User: What is the target, and where does the binder sit on it?

Reply: It is a DUF6795 domain-containing protein from Pseudoalteromonas. The site spans strands and adjoining loops, mixing hydrophobic and charged side chains. All structures and outcomes here are computed, with effects drawn from comparing predicted interfaces rather than from measurement.

User: The target sequence is: MFGIFKKHTVQLSPEVYGQVQHNGDALAHMTIHRDISYGDVYSDSVTTDEKGRFHFEEKNIESSKPGNMFDNEGIAQAIYVIVDDKKYTLWGTLIGQVEGNDIVAAKLKDLHCDIGREEKIYDFEFKDVPGRYQTIYGVCNLD

The starting design, a 65-residue minibinder, is: NSVLEQLNPEEQDILFQMLDAMVFEIGAMHRAGELTDKEALELRRFVIDLIVSLEYMFKEKRKRQ

Predicted starting complex, target first:
């Protein structure tokens, strides 16, 4: 009972630095969108510079969802750009726990994306929960 | 759409838990070699986009109350 009223700081997204291209050319002065779903929807956007670079600040909220015995909702994140009415996903994921993945956070510090690239899917295992993965899809190189 | 808009908060939570479970199962099937990369990508994109869209829809419903 007490735990369902306790507020926690939940990191909805770590800080993100990236660069987006289209077939090797900078995707300059374009709006990049970030949508996050966790009990509500949280959205923001930034504009790329002349080199196609973009930056999102870390997003945190205070929430009582963690620790609710009936709540297993993950954190859905999507970073995308719309070009000529087509949506290109740079970063799409669902995180099954509120504790972040340090490997994934490190990848988000230096994203290299190209909307002409074929989308790929990547798995990163959580160090604290063996056999649990954070799966990322999109047009960013995470190799 | 009108059926989904009638869900109470508990039913909404169950719906999101079911959608989350689908995303994780798609991932498990892909890691097990039961889905191609393309199949896993398309299915995950579809379900995650649906999660976000539904959260927007329920947010708008809450605003009208």

Each trial mutates the binder and is compared with the running best. The first pairs p.Leu41Asp with p.Ile48Gln in helix 2. Leu41 touches the target's Glu119, Lys120 and Tyr137, and Ile48 its Thr93, Leu94 and Tyr137. Is predicted binding weaker or stronger?

Reply: Far weaker, and no reliable pose emerges. Polar groups probably suit this partly hydrophobic surface poorly, though neither mutation can be blamed alone.

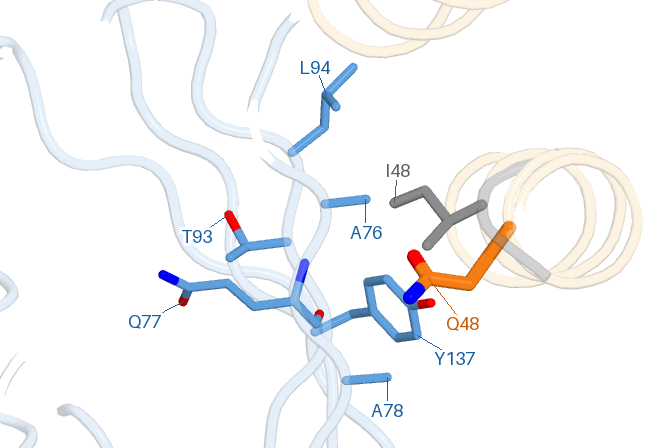
Binder p.Ile48Gln near target Thr93, Leu94 and Tyr137, laid onto the earlier pose, with the old side chain gray, the new one orange and target residues blue. These views use one predicted model apiece and draw its polar contacts as dashes; the text goes by what most predictions agree on, which may be fewer bonds.

User: Ala40, in helix 2, only grazes the target's Ile121. Which way does predicted affinity move with p.Ala40Gly?

Reply: Downward. Glycine still grazes Ile121. The binder's Asp37 loses that residue, while its Arg44 gains contacts with target Ile121, Asp123 and Thr135. These shifts don't explain the drop, but glycine's flexibility may destabilize the helix.

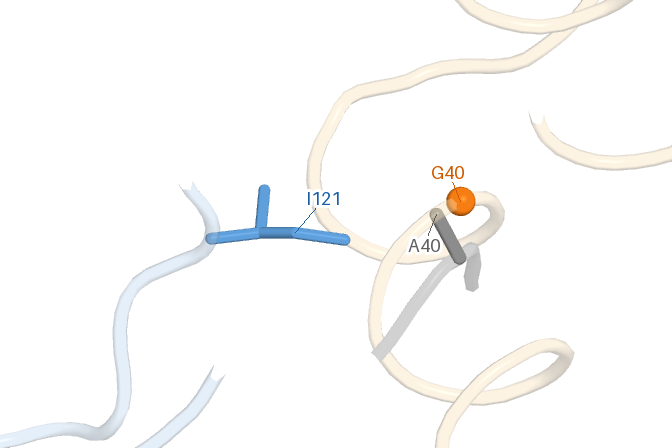
Binder p.Ala40Gly beside target Ile121.

User: In helix 1, Asp20 hydrogen-bonds to the target's Gly74 backbone and touches its Leu94, while His30 rests against its Ile121. Do p.Asp20Lys and p.His30Leu together do anything to predicted binding?

Reply: Yes, they weaken it greatly, leaving the binder's placement uncertain. Losing the aspartate's hydrogen bond may contribute, but the two effects can't be separated.

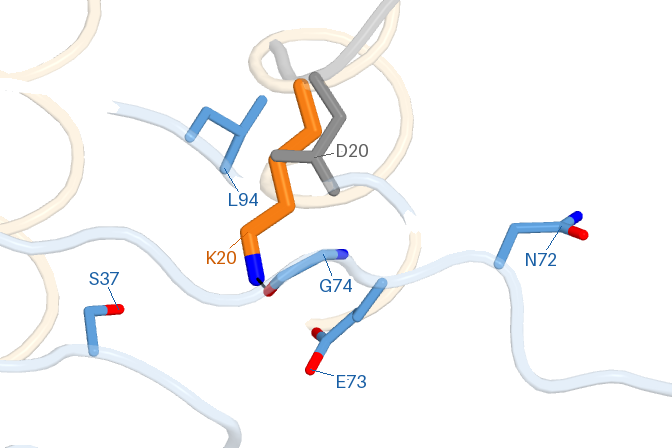
Binder p.Asp20Lys near target Asn72, Glu73, Gly74 and Leu94.

User: Glu55, in helix 2, hydrogen-bonds to the target's Ser37 and Asp40 backbone, touches its Gly39 and Val41, and lies near its negative Glu73. Tell me whether p.Glu55Leu improves predicted affinity.

Reply: No, it drops. The binder adopts a different pose, with leucine against target Asp35, Ile36, Ser37, Ala76, Gln77 and Ala78. Leucine removes the like-charge pairing but offers no side-chain hydrogen bonds, which may help hold the original pose.

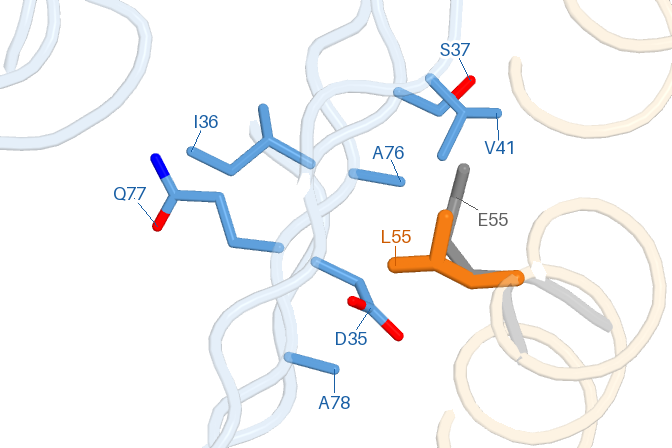
Binder p.Glu55Leu near target Asp35, Ser37, Ala76 and Gln77, with the old binder laid onto the new pose.

User: Ile51, in helix 2, lightly brushes the target's Ser37 and Ala76. True or false: p.Ile51Tyr strengthens predicted binding.

Reply: False; it gets much weaker, with no dependable pose. The ring may simply not fit, since light contact needn't mean spare room.

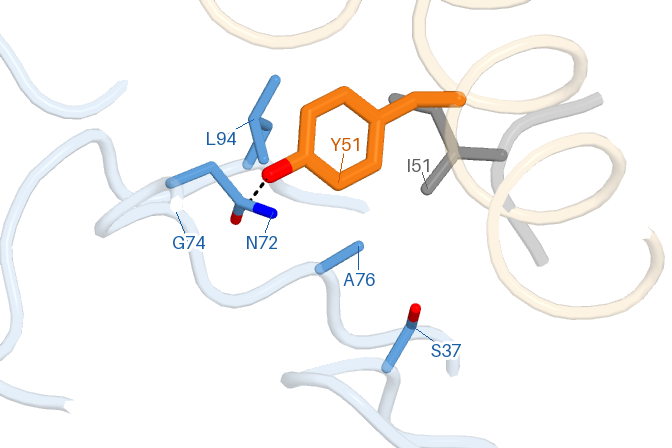
Binder p.Ile51Tyr near target Ser37, Ala76 and Leu94.

User: Back to Glu55, bonded to the target's Ser37 and close to its Glu73. Is modelled binding weaker or stronger with p.Glu55Arg?

Reply: Stronger, and this becomes the running best. Arginine keeps the Ser37 hydrogen bond, bonds to the target's Gly39 backbone and forms a salt bridge with Glu73. Turning repulsion into attraction probably outweighs the loss of a bridge between binder Lys59 and target Asp40.

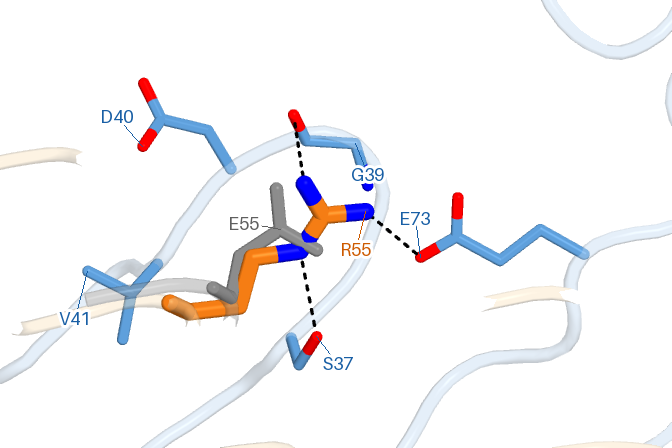
Binder p.Glu55Arg among target Ser37, Gly39, Asp40, Val41 and Glu73.

User: Phe24, in helix 1, lies against the target's Leu94 and Gly96. Where does predicted affinity go with p.Phe24Leu?

Reply: Nowhere much, so phenylalanine stays. Leucine covers the same residues, suggesting that hydrophobic contact here doesn't require a ring.

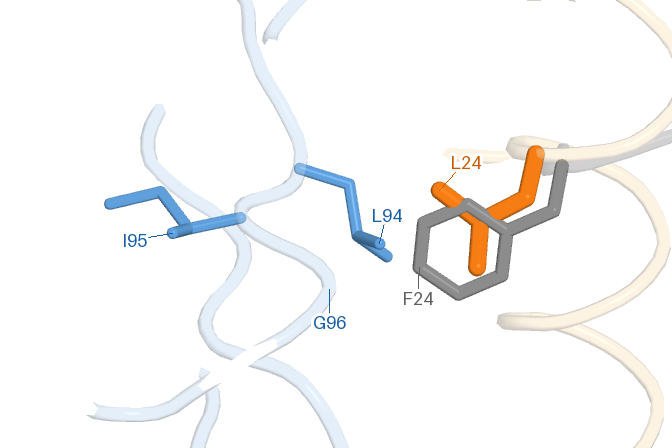
Binder p.Phe24Leu near target Leu94, Ile95 and Gly96.

User: In helix 2, Arg45 forms a salt bridge with the target's Glu119 and touches its Tyr137. Tyr56 hydrogen-bonds to its Asp35 and Ser43 and touches its Val41. Do p.Arg45Trp and p.Tyr56Glu together affect predicted binding?

Reply: Yes, they weaken it sharply. Tryptophan only skims target Thr89 and Tyr137, and glutamate retains just the Val41 contact. Losing both the salt bridge and the hydrogen bonds is the likely cause, in unknown proportions.

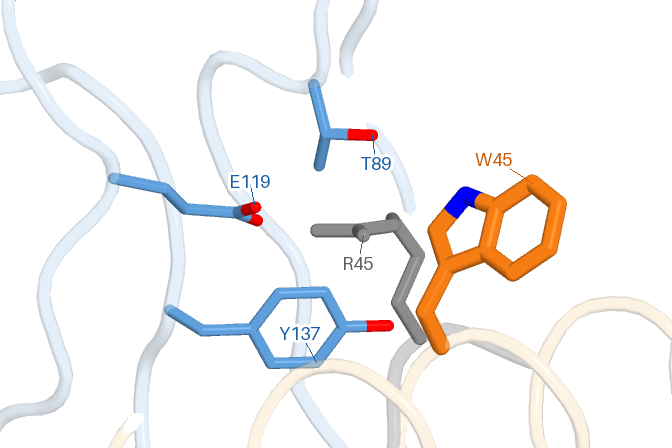
Binder p.Arg45Trp near target Thr89, Glu119 and Tyr137.

User: Asp20 has its hydrogen bond to the target's Gly74 backbone and its contact with target Leu94. Does p.Asp20Trp improve predicted affinity?

Reply: No, it falls steeply. Tryptophan spreads over the target from Asn72 to Ile75, plus Leu94 and Ile95, but loses the hydrogen bond. Binder Phe24 also leaves Leu94, and binder Arg31 and Arg55 lose their bonds to target Asp123 and Ser37, respectively. The bulk seems to disturb more than it adds.

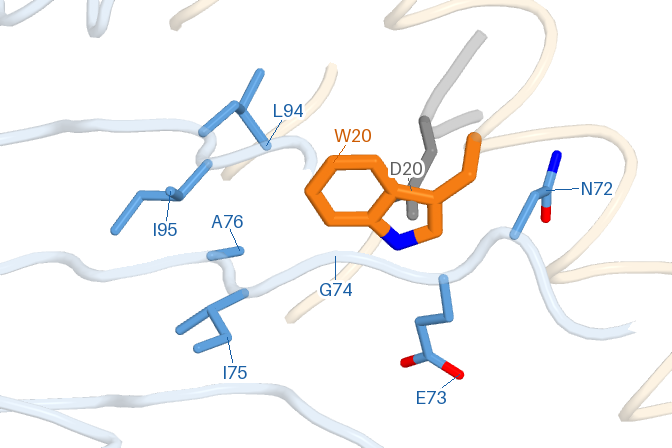
Binder p.Asp20Trp near target Asn72, Glu73, Gly74, Ile75 and Leu94.

User: Asp37, in helix 2, touches the target's Ile121. True or false: p.Asp37Glu strengthens modelled binding.

Reply: False; it is essentially unchanged, and aspartate stays. The longer glutamate keeps the contact and reaches Ile121's backbone with a hydrogen bond, which may gain little if water can supply the same bond.

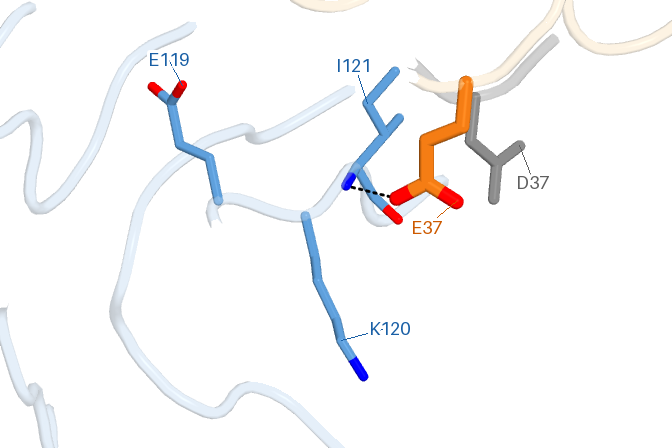
Binder p.Asp37Glu near target Glu119, Lys120 and Ile121.

User: Asp20 bonds to the target's Gly74, Phe24 meets its Gly96, and both touch its Leu94. Is predicted binding weaker or stronger with p.Asp20Lys plus p.Phe24Ala?

Reply: Much weaker. Lysine bonds to the backbone of target Asn72 and Gly96 instead, alanine makes no lasting contact, and binder Arg55 loses its bond to target Ser37. Lost hydrophobic cover could matter, but so could the lysine, which also appears in an earlier weakening pair.

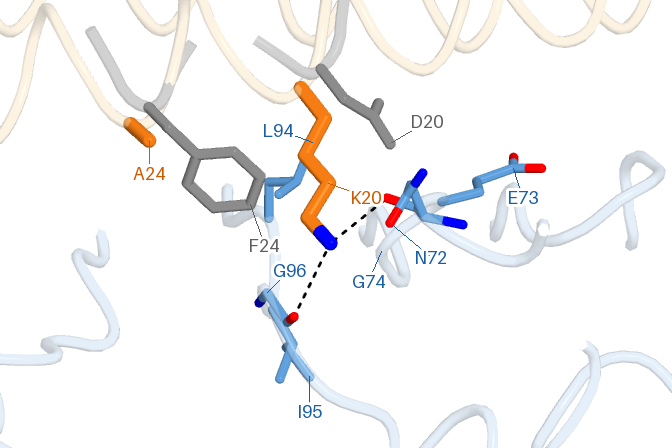
Binder p.Asp20Lys and p.Phe24Ala near target Asn72, Gly74, Leu94 and Gly96.

User: Arg31, in helix 1, forms a salt bridge with the target's Asp123 and touches its Tyr133. Arg55 engages its Ser37, Gly39 and Glu73. Which way does predicted affinity move with p.Arg31Trp and p.Arg55Thr?

Reply: Far downward, with no trustworthy pose. Both mutations remove a positive charge facing an acidic residue, a plausible cause that can't be assigned to either alone.

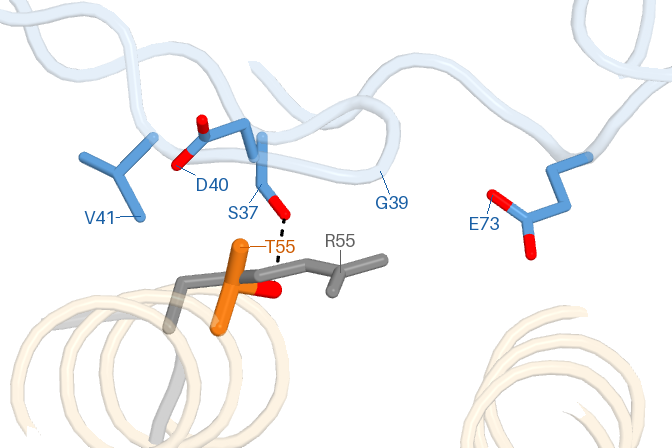
Binder p.Arg55Thr near target Ser37, Asp40 and Glu73.

User: Arg45 pairs with the target's Glu119 and leans on its Tyr137. Does p.Arg45Met do anything to predicted binding?

Reply: Yes, it weakens it. Methionine touches both residues but cannot form the salt bridge, and binder Leu41 loses contact with Tyr137. Charge appears to matter here beyond side-chain length.

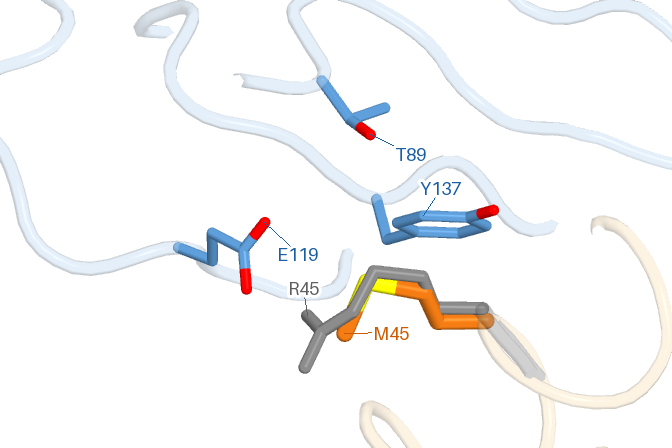
Binder p.Arg45Met near target Glu119 and Tyr137.

User: Lys59, in helix 2, touches the target's Val41 and hydrogen-bonds to its backbone. Tell me whether p.Lys59Glu improves predicted affinity.

Reply: No, it declines. Glutamate still touches Val41, but the hydrogen bond goes. A negative charge near target Asp40 may add to the cost.

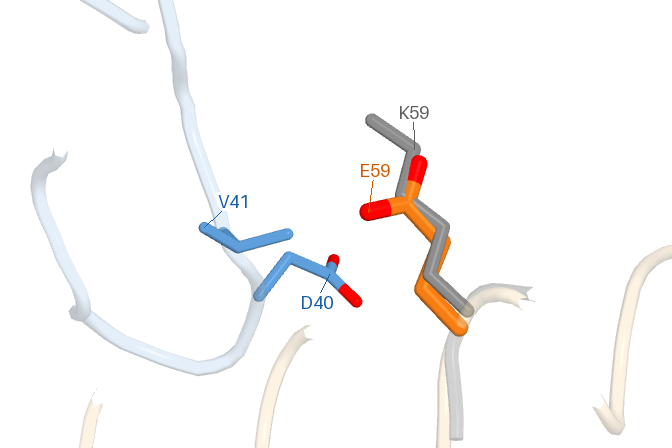
Binder p.Lys59Glu near target Asp40 and Val41.

User: Arg45 bridges to the target's Glu119, Ile48 touches its Thr93, and both meet its Tyr137. True or false: p.Arg45Lys with p.Ile48Val strengthens predicted binding.

Reply: True, and both join Arg55 in the running best. Lysine preserves the salt bridge and the Tyr137 contact, while valine lightly touches target Ala76, Gln77, Thr93, Leu94 and Tyr137. Binder Arg31 loses its bridge to target Asp123, and binder Glu42 now lies near the like-charged Glu119, so the contacts don't explain the gain. Smaller side chains may let the helix settle better.

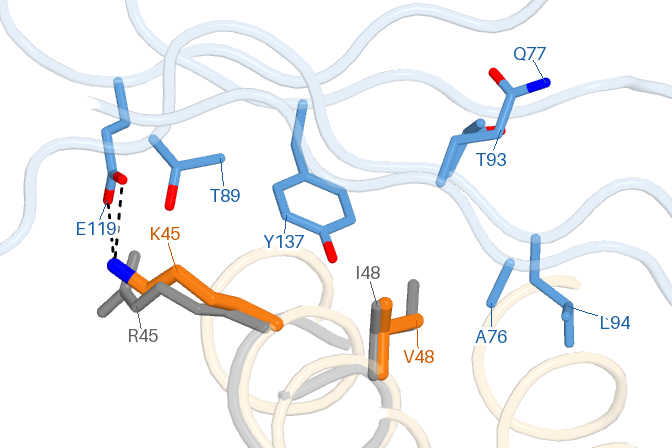
Binder p.Arg45Lys and p.Ile48Val near target Thr93, Leu94, Glu119 and Tyr137.

User: Arg55 still hydrogen-bonds to the target's Ser37 and Gly39 and bridges to its Glu73. Is modelled binding weaker or stronger with p.Arg55His?

Reply: Weaker. Histidine loses the Ser37 and Gly39 hydrogen bonds and has a hydrogen bond to Glu73 in place of the salt bridge. Binder Arg31 and Lys59 regain their bridges to target Asp123 and Asp40, but these apparently can't replace arginine's reach and charge.

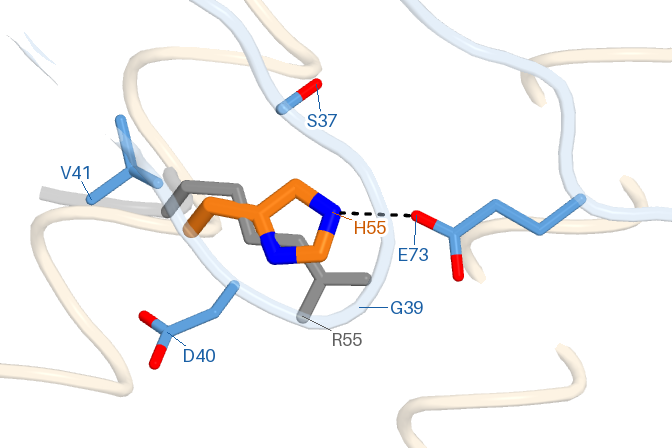
Binder p.Arg55His near target Ser37, Gly39 and Glu73.

User: Val48 sits lightly against the target around Thr93, Leu94 and Tyr137, and Arg55 holds its Ser37, Gly39 and Glu73. Where does predicted affinity go with p.Val48Ile and p.Arg55His together?

Reply: Far downward. Isoleucine makes fuller contact with Thr93, Leu94 and Tyr137, and histidine again hydrogen-bonds to Glu73. Binder Leu41 loses target Ile121, and binder Arg44 loses Tyr137. The drop exceeds that with histidine alone, so valine looks preferable at 48, at least alongside His55. The extra bulk may hold the helix slightly away.

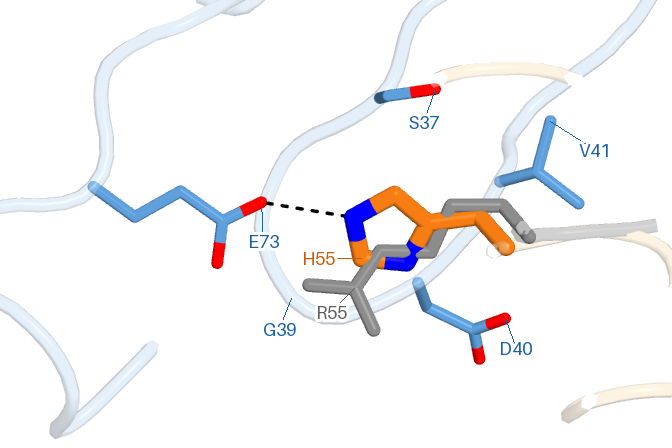
Binder p.Arg55His near target Ser37, Asp40, Val41 and Glu73.

User: Which design comes out best overall?

Reply: The one carrying p.Arg45Lys, p.Ile48Val and p.Glu55Arg. It is predicted to bind far better than the start, with a confidently modelled interface.

Its sequence is: NSVLEQLNPEEQDILFQMLDAMVFEIGAMHRAGELTDKEALELRKFVVDLIVSLRYMFKEKRKRQ

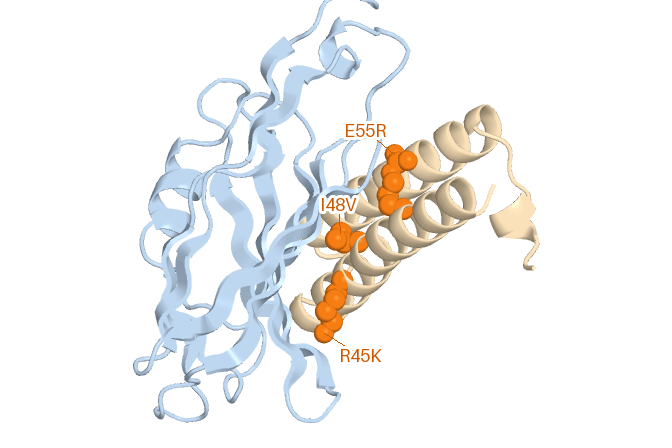
The whole final complex, with the target pale blue, the binder pale orange and side chains that differ from the start as orange spheres.

User: What does this target want from a binder?

Reply: The predictions favor positive, hydrogen-bonding side chains along helix 2: arginine at 55 for target Glu73, Ser37 and Gly39, lysine or arginine at 45 for target Glu119, and lysine at 59 for the target's Val41 backbone.

They also favor moderately sized hydrophobic groups, with valine at 48 and phenylalanine or leucine at 24, near target Leu94. Binder Asp20 is worth keeping for the target's Gly74 backbone, while position 37 accepts either acidic residue. Binder Leu41, His30, Arg31 and Tyr56 also contact the target, but they change only in paired mutations, so their individual worth is uncertain.

The predictions disfavor large rings at 20 and 51, glycine at 40, glutamate at 59, neutral replacements at 45 and 55, and making 41 and 48 polar together. Added contacts alone are no guarantee of better predicted binding.